# A nanobody against a Bacillota NAD(P)-dependent oxidoreductase

Target, a Bacillota NAD(P)-dependent oxidoreductase (possibly a single domain): MMKIGFIGVGVMGKGMVKNLCKANYDVSIYTRTKDKVLDILDQVTWCDSIKECVKDKDIIMTMVGFPKDVEEVYFESDGIIENVNPNSILIDFTTSTPCLSQKIYKICKDKQIFSLDAPVSGEILVH

Starting nanobody (VHH): EVQLVESGGGLVQAGGSLRLSCVASGITLKDSPMAWYRQPPGNERDWVATIQDDMIQYADSVKGRFTVSRDNAKNTLYLQMNSLEPEDTATYYCWDALALIWGQGTLVTVSS

Modelled complex:
Amino acid sequence: MMKIGFIGVGVMGKGMVKNLCKANYDVSIYTRTKDKVLDILDQVTWCDSIKECVKDKDIIMTMVGFPKDVEEVYFESDGIIENVNPNSILIDFTTSTPCLSQKIYKICKDKQIFSLDAPVSGEILVH
Amino acid sequence: EVQLVESGGGLVQAGGSLRLSCVASGITLKDSPMAWYRQPPGNERDWVATIQDDMIQYADSVKGRFTVSRDNAKNTLYLQMNSLEPEDTATYYCWDALALIWGQGTLVTVSS
Repeated sequence: MMKIGFIGVGVMGKGMVKNLCKANYDVSIYTRTKDKVLDILDQVTWCDSIKECVKDKDIIMTMVGFPKDVEEVYFESDGIIENVNPNSILIDFTTSTPCLSQKIYKICKDKQIFSLDAPVSGEILVH
Repeated sequence: EVQLVESGGGLVQAGGSLRLSCVASGITLKDSPMAWYRQPPGNERDWVATIQDDMIQYADSVKGRFTVSRDNAKNTLYLQMNSLEPEDTATYYCWDALALIWGQGTLVTVSS
């Protein structure tokens, strides 16, 4: 089964996680506030850090609030890019700026990390 | 409708070669990371290879024996499998990251 690390489980993120579980993906989640996801903890693997969440995953999905949050989870030293497996595919569903999306793509390509910006696909998963 | 259709599977002797095809419709392969996975009988799906643009990565178990390529004019992803071993026996699937969909799979059986 394809293993997913999902980062950012707010209102939209939770809906996406539920749909991924229904489609039989193996989902691990990281989000700041565990109390807001208690209702799905029996369907997912809870992670205490981004490092734990991205370890040994096929796909890393992000659905965070703002471009600043995207930069934080991707580029900080305990973030995605420094800790993800080289064969993982990074998919950002956050609505961010074209400039930031281009930055992520270039940095990922230089490190031979697969990446994709897919806001339209995120809407499909929620519904 | 986005659809992936694999073909080219079959029975082959150990040491032989096969070329699998994955034809996409409703999506342009050039724009998406695409992957090959395989599912040995009674086991989980295993990653084989991923391609995005000119970047290709392979699982260690197939490096040097398998080659991924893409023909954008035919919207087709290929997996060239050489020096096949009985352990390569599996149903092979292509997967598209943009649409998050699987093909139906094509069975490869490698006899000793």

The site centred on target strand residues Ile59, Met61, Ile89, Phe114 and Leu116. Helix residues Tyr105 and Lys109 bordered it near the binder's CDR2, and the target's N-terminus met the binder's framework. Numbering is sequential along each chain, with no antibody scheme, and all substitutions are in the binder.

Structures and effects on binding all came from a prediction model, not from measurement. Each design was built on, and compared with, the best one so far, called the reference.

## CDR3 and the CDR2 edge

The first design, I51P with L100E, was a far poorer predicted binder than the start, and the model could not place it reliably. Binder Leu100 had rested against target Met61 and Leu125, an unfavourable setting for a charge. Binder Ile51 only grazed target Phe114, but proline could have distorted its strand, so either substitution may have been responsible.

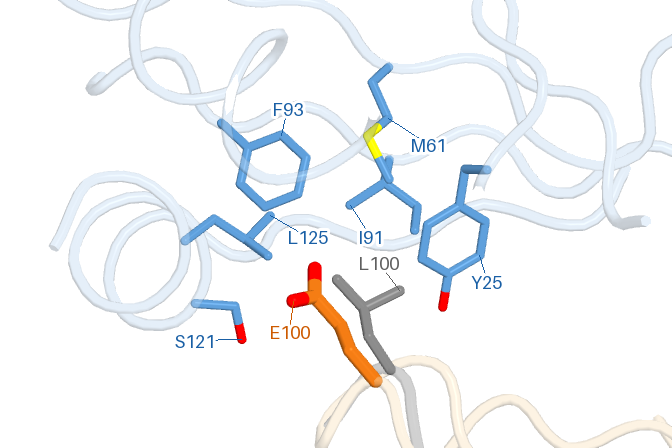
L100E laid onto the earlier pose near target Met61, Ile91 and Leu125, with the old side chain gray, the new one orange and target residues blue. Only one of the repeated predictions is pictured each time, with dashes for its possible hydrogen bonds; the description keeps to bonds found in a majority of the models.

L98R with A99Y gave a predicted gain and became the reference. Binder Arg98 lay against target Leu116 as leucine had, though its backbone hydrogen bond to target Ser121 was gone. Position 99 had no stable contact before or after, while binder Met55 picked up target Ile113. These contacts did not clearly explain the gain.

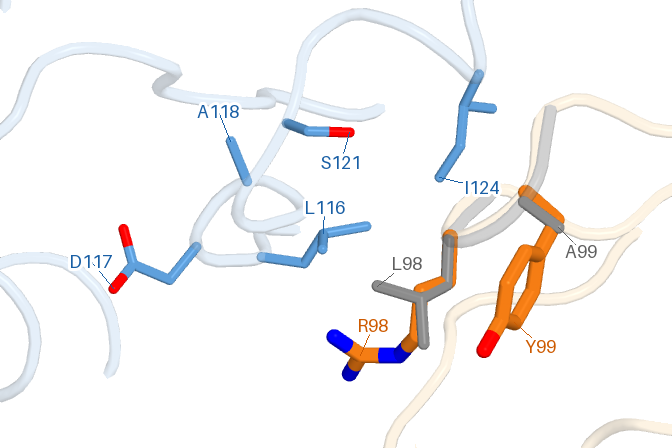
L98R and A99Y with target Leu116, Ser121 and Ile124.

Combining I51L and D54W brought a large predicted loss. Binder position 51 remained marginal, but tryptophan replaced binder Asp54's salt bridge to target Lys109 with simple packing. Losing that charge pair was the likelier cause.

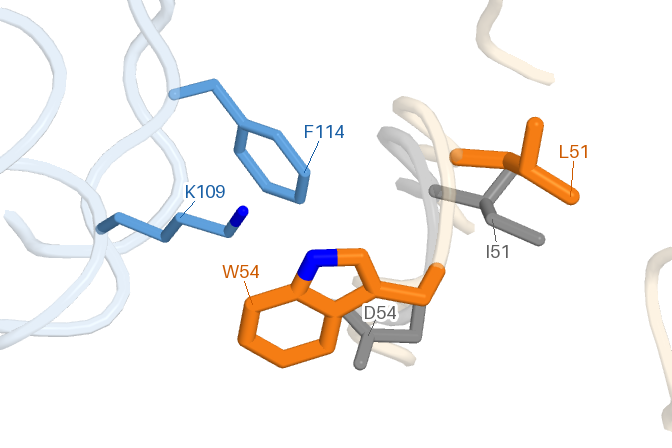
D54W and I51L with target Lys109 and Phe114.

I56T with L100F was superior by the score, and both substitutions were carried forward. In the reference, binder Leu100 packed only against target Met61, whereas phenylalanine also reached target Met2, Leu20, Tyr25 and Leu125. The framework gained hydrogen bonds too, from binder Arg45 to target Met1 and from binder Trp102 to target Tyr25. Binder position 56 still just brushed target Phe114, so the ring's fuller fit in a hydrophobic pocket probably mattered more.

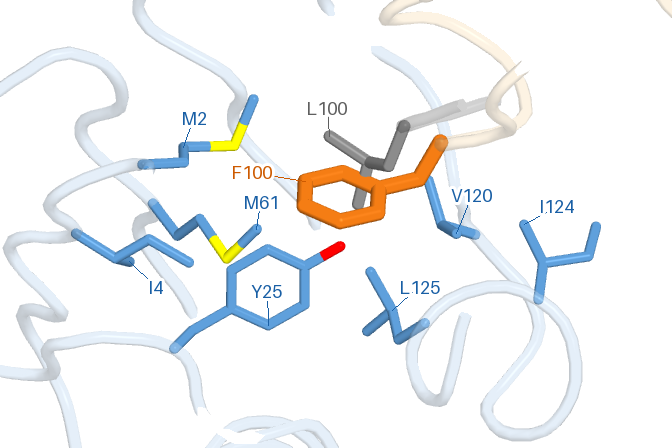
L100F among target Met2, Tyr25, Met61 and Leu125.

## CDR2's polar contacts and the CDR3 pocket

The next design, Q52F with R98M, was expected to reduce affinity. Binder Phe52 still lay on target Phe114 but could not make glutamine's hydrogen bond to the target Ser115 backbone. Binder Met98 kept target Leu116 and added backbone hydrogen bonds to target Ser121, evidently without compensating.

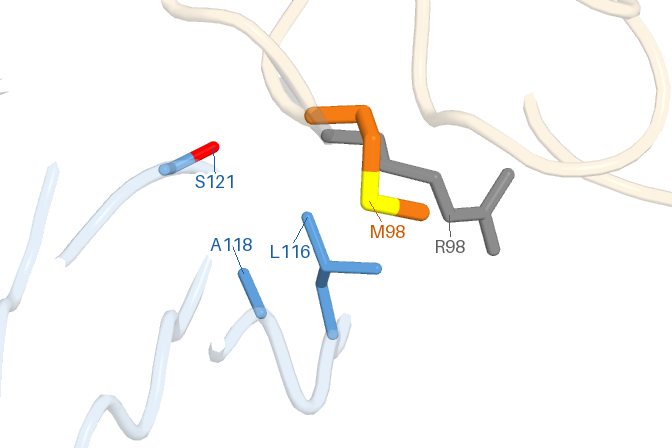
R98M beside target Leu116, Ala118 and Ser121.

D53I with F100E was far inferior by the score and yielded no trustworthy pose. It removed binder Asp53's hydrogen bond to target Tyr105 and put a carboxylate where the pocket-filling ring had been. Both designs with binder Glu100 thus lacked a reliable pose, consistent with a cost for burying charge, although neither tested it alone.

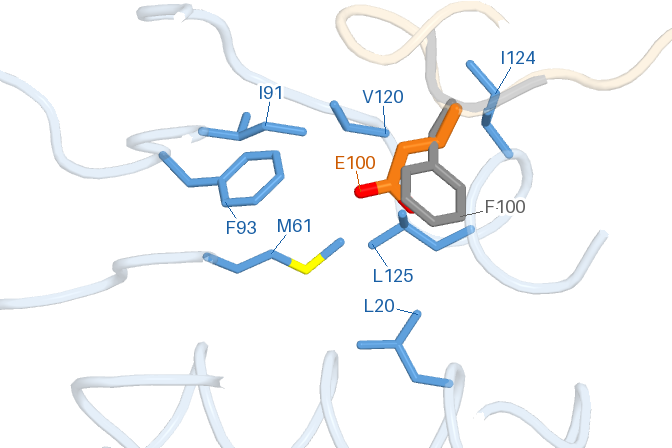
F100E laid onto the earlier pose near target Leu20, Met61 and Leu125.

Pairing D53V with F100G produced a predicted loss. Binder Val53 lost the bond to target Tyr105 and found no lasting partner, while binder Gly100 only skimmed target Tyr25, Ile124 and Leu125. The drop was smaller than with glutamate, suggesting that an empty pocket cost less than a charged one.

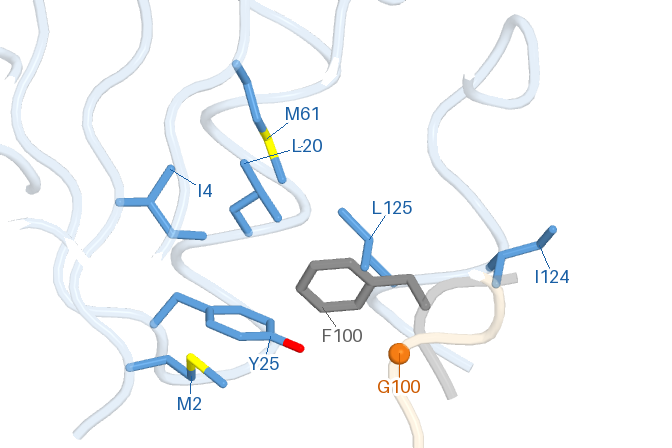
F100G with target Met2, Tyr25, Met61 and Leu125.

T50M with R98W made a poorer predicted binder. Binder Met50 touched target Ile89 and Phe114, just as threonine had. Binder Trp98 kept target Leu116 and added target Ala118 and a backbone hydrogen bond to target Ser121, while binder Met55 left target Lys109. The contacts offered no clear reason for the loss.

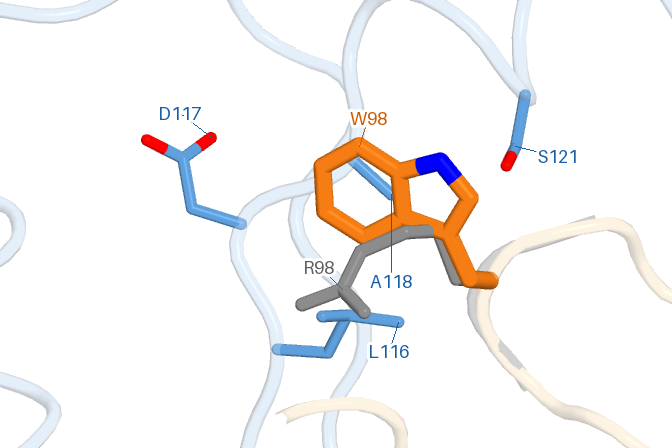
R98W with target Leu116, Ala118 and Ser121.

Substituting D53L and D54Y together was expected to reduce affinity sharply. The hydrogen bond to target Tyr105 and the salt bridge to target Lys109 both vanished. Binder Leu53 held nothing steadily, and binder Tyr54 hardly reached target Gln102. The nanobody also shifted and released target Met1, suggesting that the aspartates had helped fix its orientation.

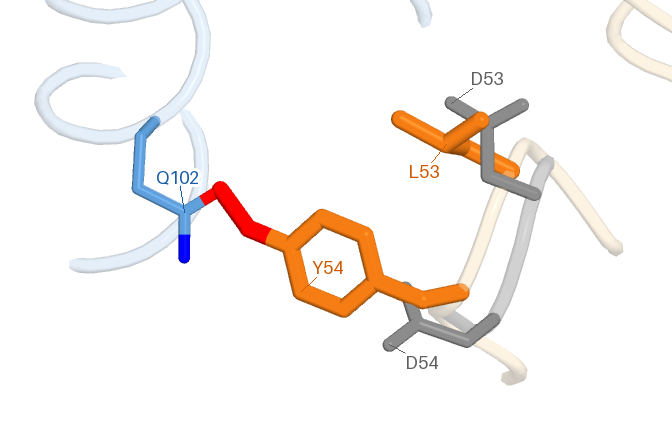
D54Y and D53L near target Gln102, with the old binder laid onto the new pose.

## CDR1 and the surrounding loops

P33E with I51V led to a large predicted loss. Binder Pro33 had sat on target Ile89 and Leu116, and glutamate traded that packing for a hydrogen bond to the target Ser115 backbone. Binder Val51 was as peripheral as isoleucine, which pointed to the charge on a nonpolar patch as the problem.

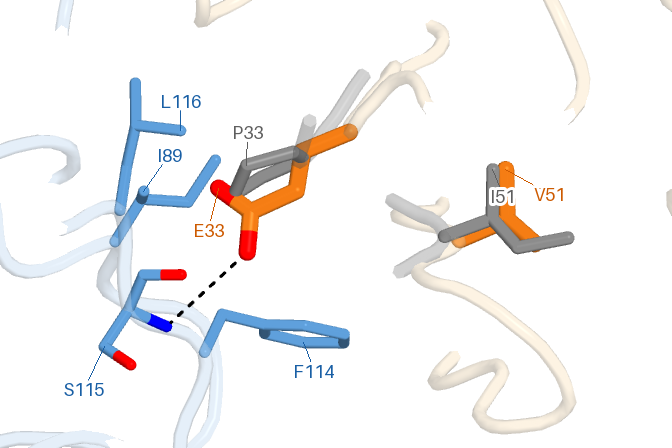
P33E and I51V with target Ile89, Phe114, Ser115 and Leu116.

I51V with I101S left predicted binding essentially unchanged, and the reference stayed. Binder position 51 still only grazed target Phe114, and position 101 had no persistent contact with either side chain. This tolerance of valine further implicated P33E in the previous design.

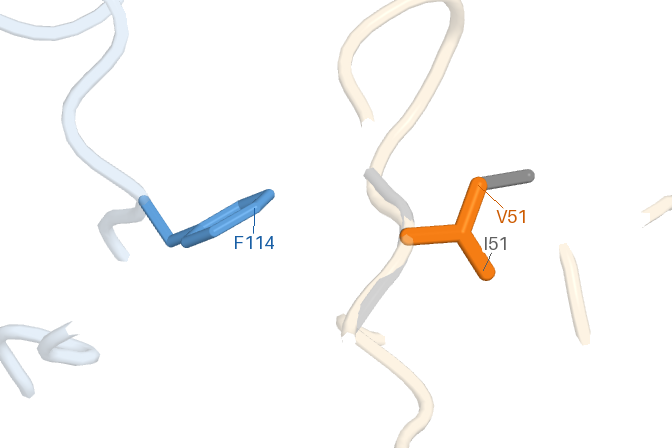
I51V next to target Phe114.

The design carrying D53Y and Y99R was inferior by the score. Binder Tyr53 packed against target Tyr105 instead of hydrogen bonding to it, and neighbouring Asp54 lost its salt bridge to target Lys109. Binder Arg99 gave up only tyrosine's faint touch on target Ile124, so the disrupted polar contacts seemed the likelier cause.

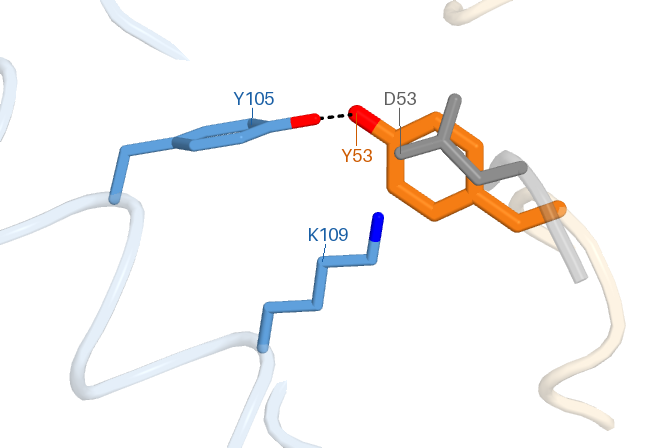
D53Y with target Tyr105 and Lys109.

P33V with Y99L scored about level with the reference and was not kept. Binder Val33, compact and nonpolar like proline, preserved the packing on target Ile89 and Leu116 and added target Phe114. Binder Leu99 stayed at the fringe, near target Ile124 and Leu125.

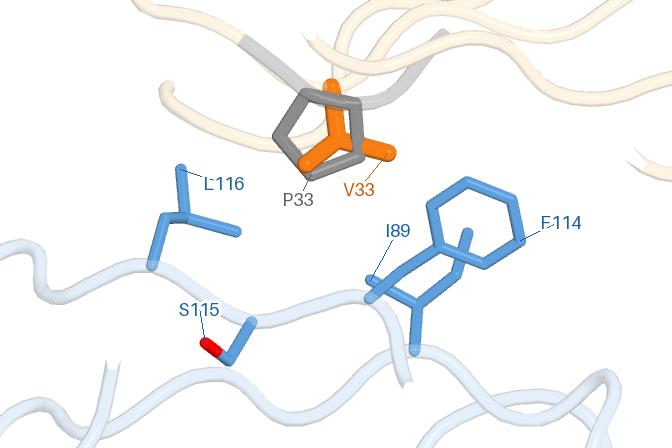
P33V against target Ile89, Phe114 and Leu116.

With P33E and F100L, the design was a much poorer predicted binder. Binder Glu33 again bonded to the target Ser115 backbone, this time retaining its packing. Binder Leu100 lay on target Val120 and Ile124 rather than in phenylalanine's pocket, and the contacts with target Met1 and the salt bridge to target Lys109 were lost. Both substitutions plausibly contributed.

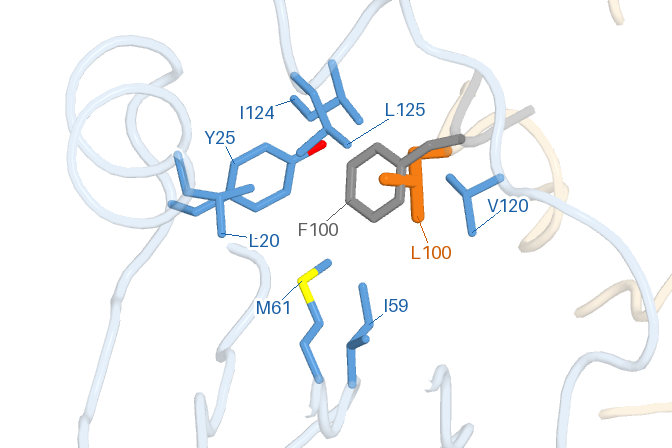
F100L with target Tyr25, Met61, Val120 and Ile124.

P33Y with Y99I also came out far inferior by the score. Binder Tyr33 contacted target Ile89 and Phe114 but not Leu116, while binder Thr50 lost target Ile89 and the framework lost target Met1. Binder Ile99 surrendered only a marginal contact. The ring was probably too bulky for a spot that had accepted proline and valine.

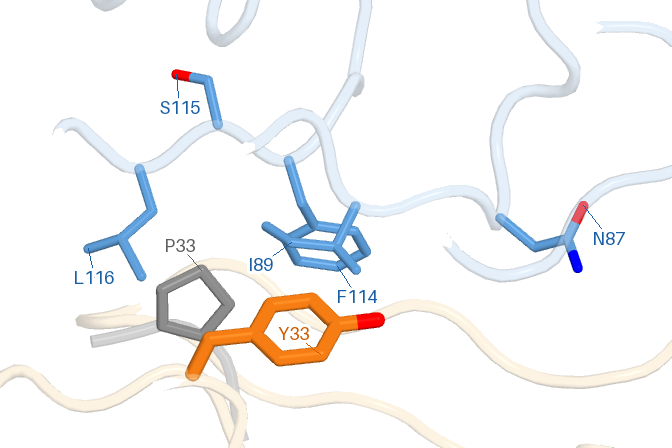
P33Y with target Ile89, Phe114 and Leu116.

## CDR2 along target Phe114

Introducing Q52D and M55E caused a large predicted loss. Binder Gln52 and Met55 had both covered target Phe114, and neither acidic replacement did. The pose shifted, with binder Asp52 on target Leu116, no longer bonded to target Ser115, and binder Glu55 hydrogen bonded to target Tyr105. Extra carboxylates apparently suited this aromatic surface poorly.

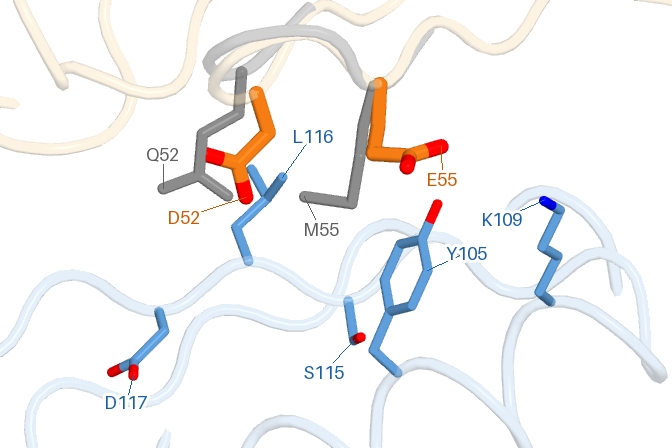
M55E and Q52D near target Tyr105, Lys109, Ser115 and Leu116, with the old binder laid onto the new pose.

T56N with Q57G was expected to enhance affinity and became the reference. Binder Thr56 had only brushed target Phe114, whereas Asn56 hydrogen bonded through its backbone to target Gln112. Binder Gly57 gave up glutamine's packing on target Phe114. Glycine may have let the backbone settle into the new bond, but the substitutions were not tested separately.

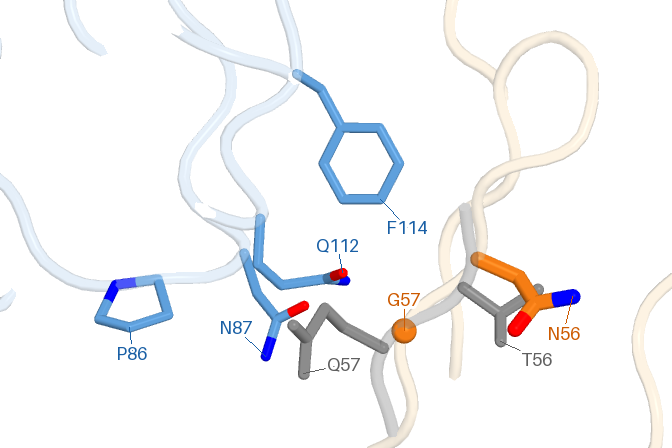
Q57G and T56N with target Asn87, Gln112 and Phe114.

Q52V with R98V was a far poorer predicted binder. Binder Val52 kept target Phe114 but lost the hydrogen bond to target Ser115, and binder Val98 left target Leu116, barely reaching target Val120. Binder Pro33 also lost target Ile89 and Phe114. Both valines were plausibly too short for these positions.

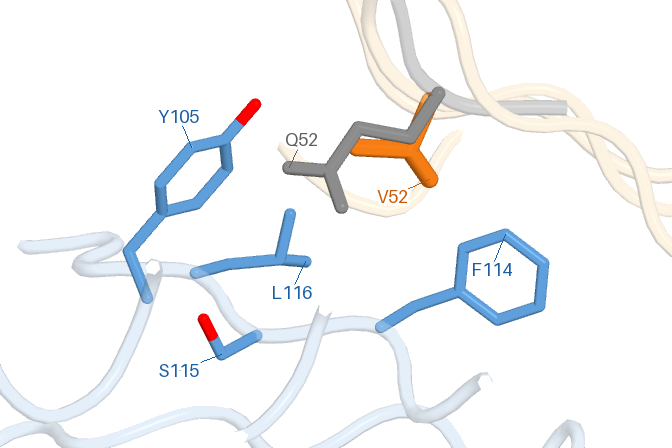
Q52V with target Phe114, Ser115 and Leu116.

## The whole interface

The best design carried I56N, Q57G, L98R, A99Y and L100F. It was far superior to the start by the score, with a confidently modelled interface.

Final sequence: EVQLVESGGGLVQAGGSLRLSCVASGITLKDSPMAWYRQPPGNERDWVATIQDDMNGYADSVKGRFTVSRDNAKNTLYLQMNSLEPEDTATYYCWDARYFIWGQGTLVTVSS

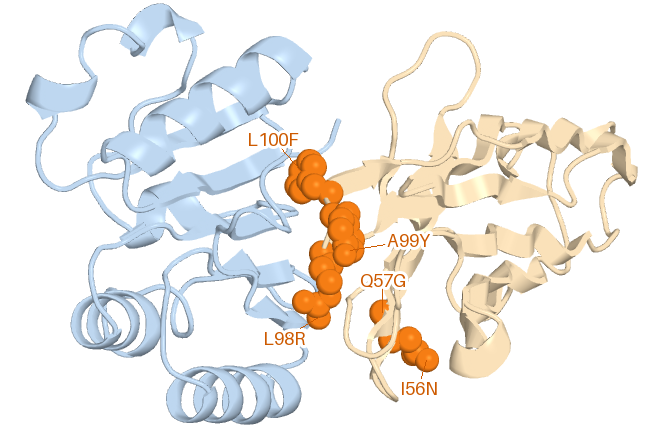
The final complex, with the target pale blue, the binder pale orange and side chains that differ from the start as orange spheres.

Since substitutions came in pairs, individual preferences remain inferences. The predictions favored a hydrophobic core: an aromatic ring at binder position 100 among target Met2, Leu20, Tyr25 and Met61, and a compact nonpolar residue, proline or valine, at binder position 33 over target Ile89 and Leu116. Binder Trp95 and framework Tyr37, Trp47 and Trp102 added packing but were never varied.

Around that core, they favored specific polar partners: binder Gln52 for the target Ser115 backbone, Asp53 for target Tyr105, Asp54 for target Lys109, and the Asn56–Gly57 pair beside target Gln112. Binder Met55 on target Phe114 and Arg98 on target Leu116 supplied long, flexible side chains, while binder positions 99 and 101 and conservative changes at 51 appeared to matter little.

They disfavored acidic residues at binder positions 33, 52, 55 and 100, a bulky ring at 33, and hydrophobic replacements for the polar residues at 52 to 54.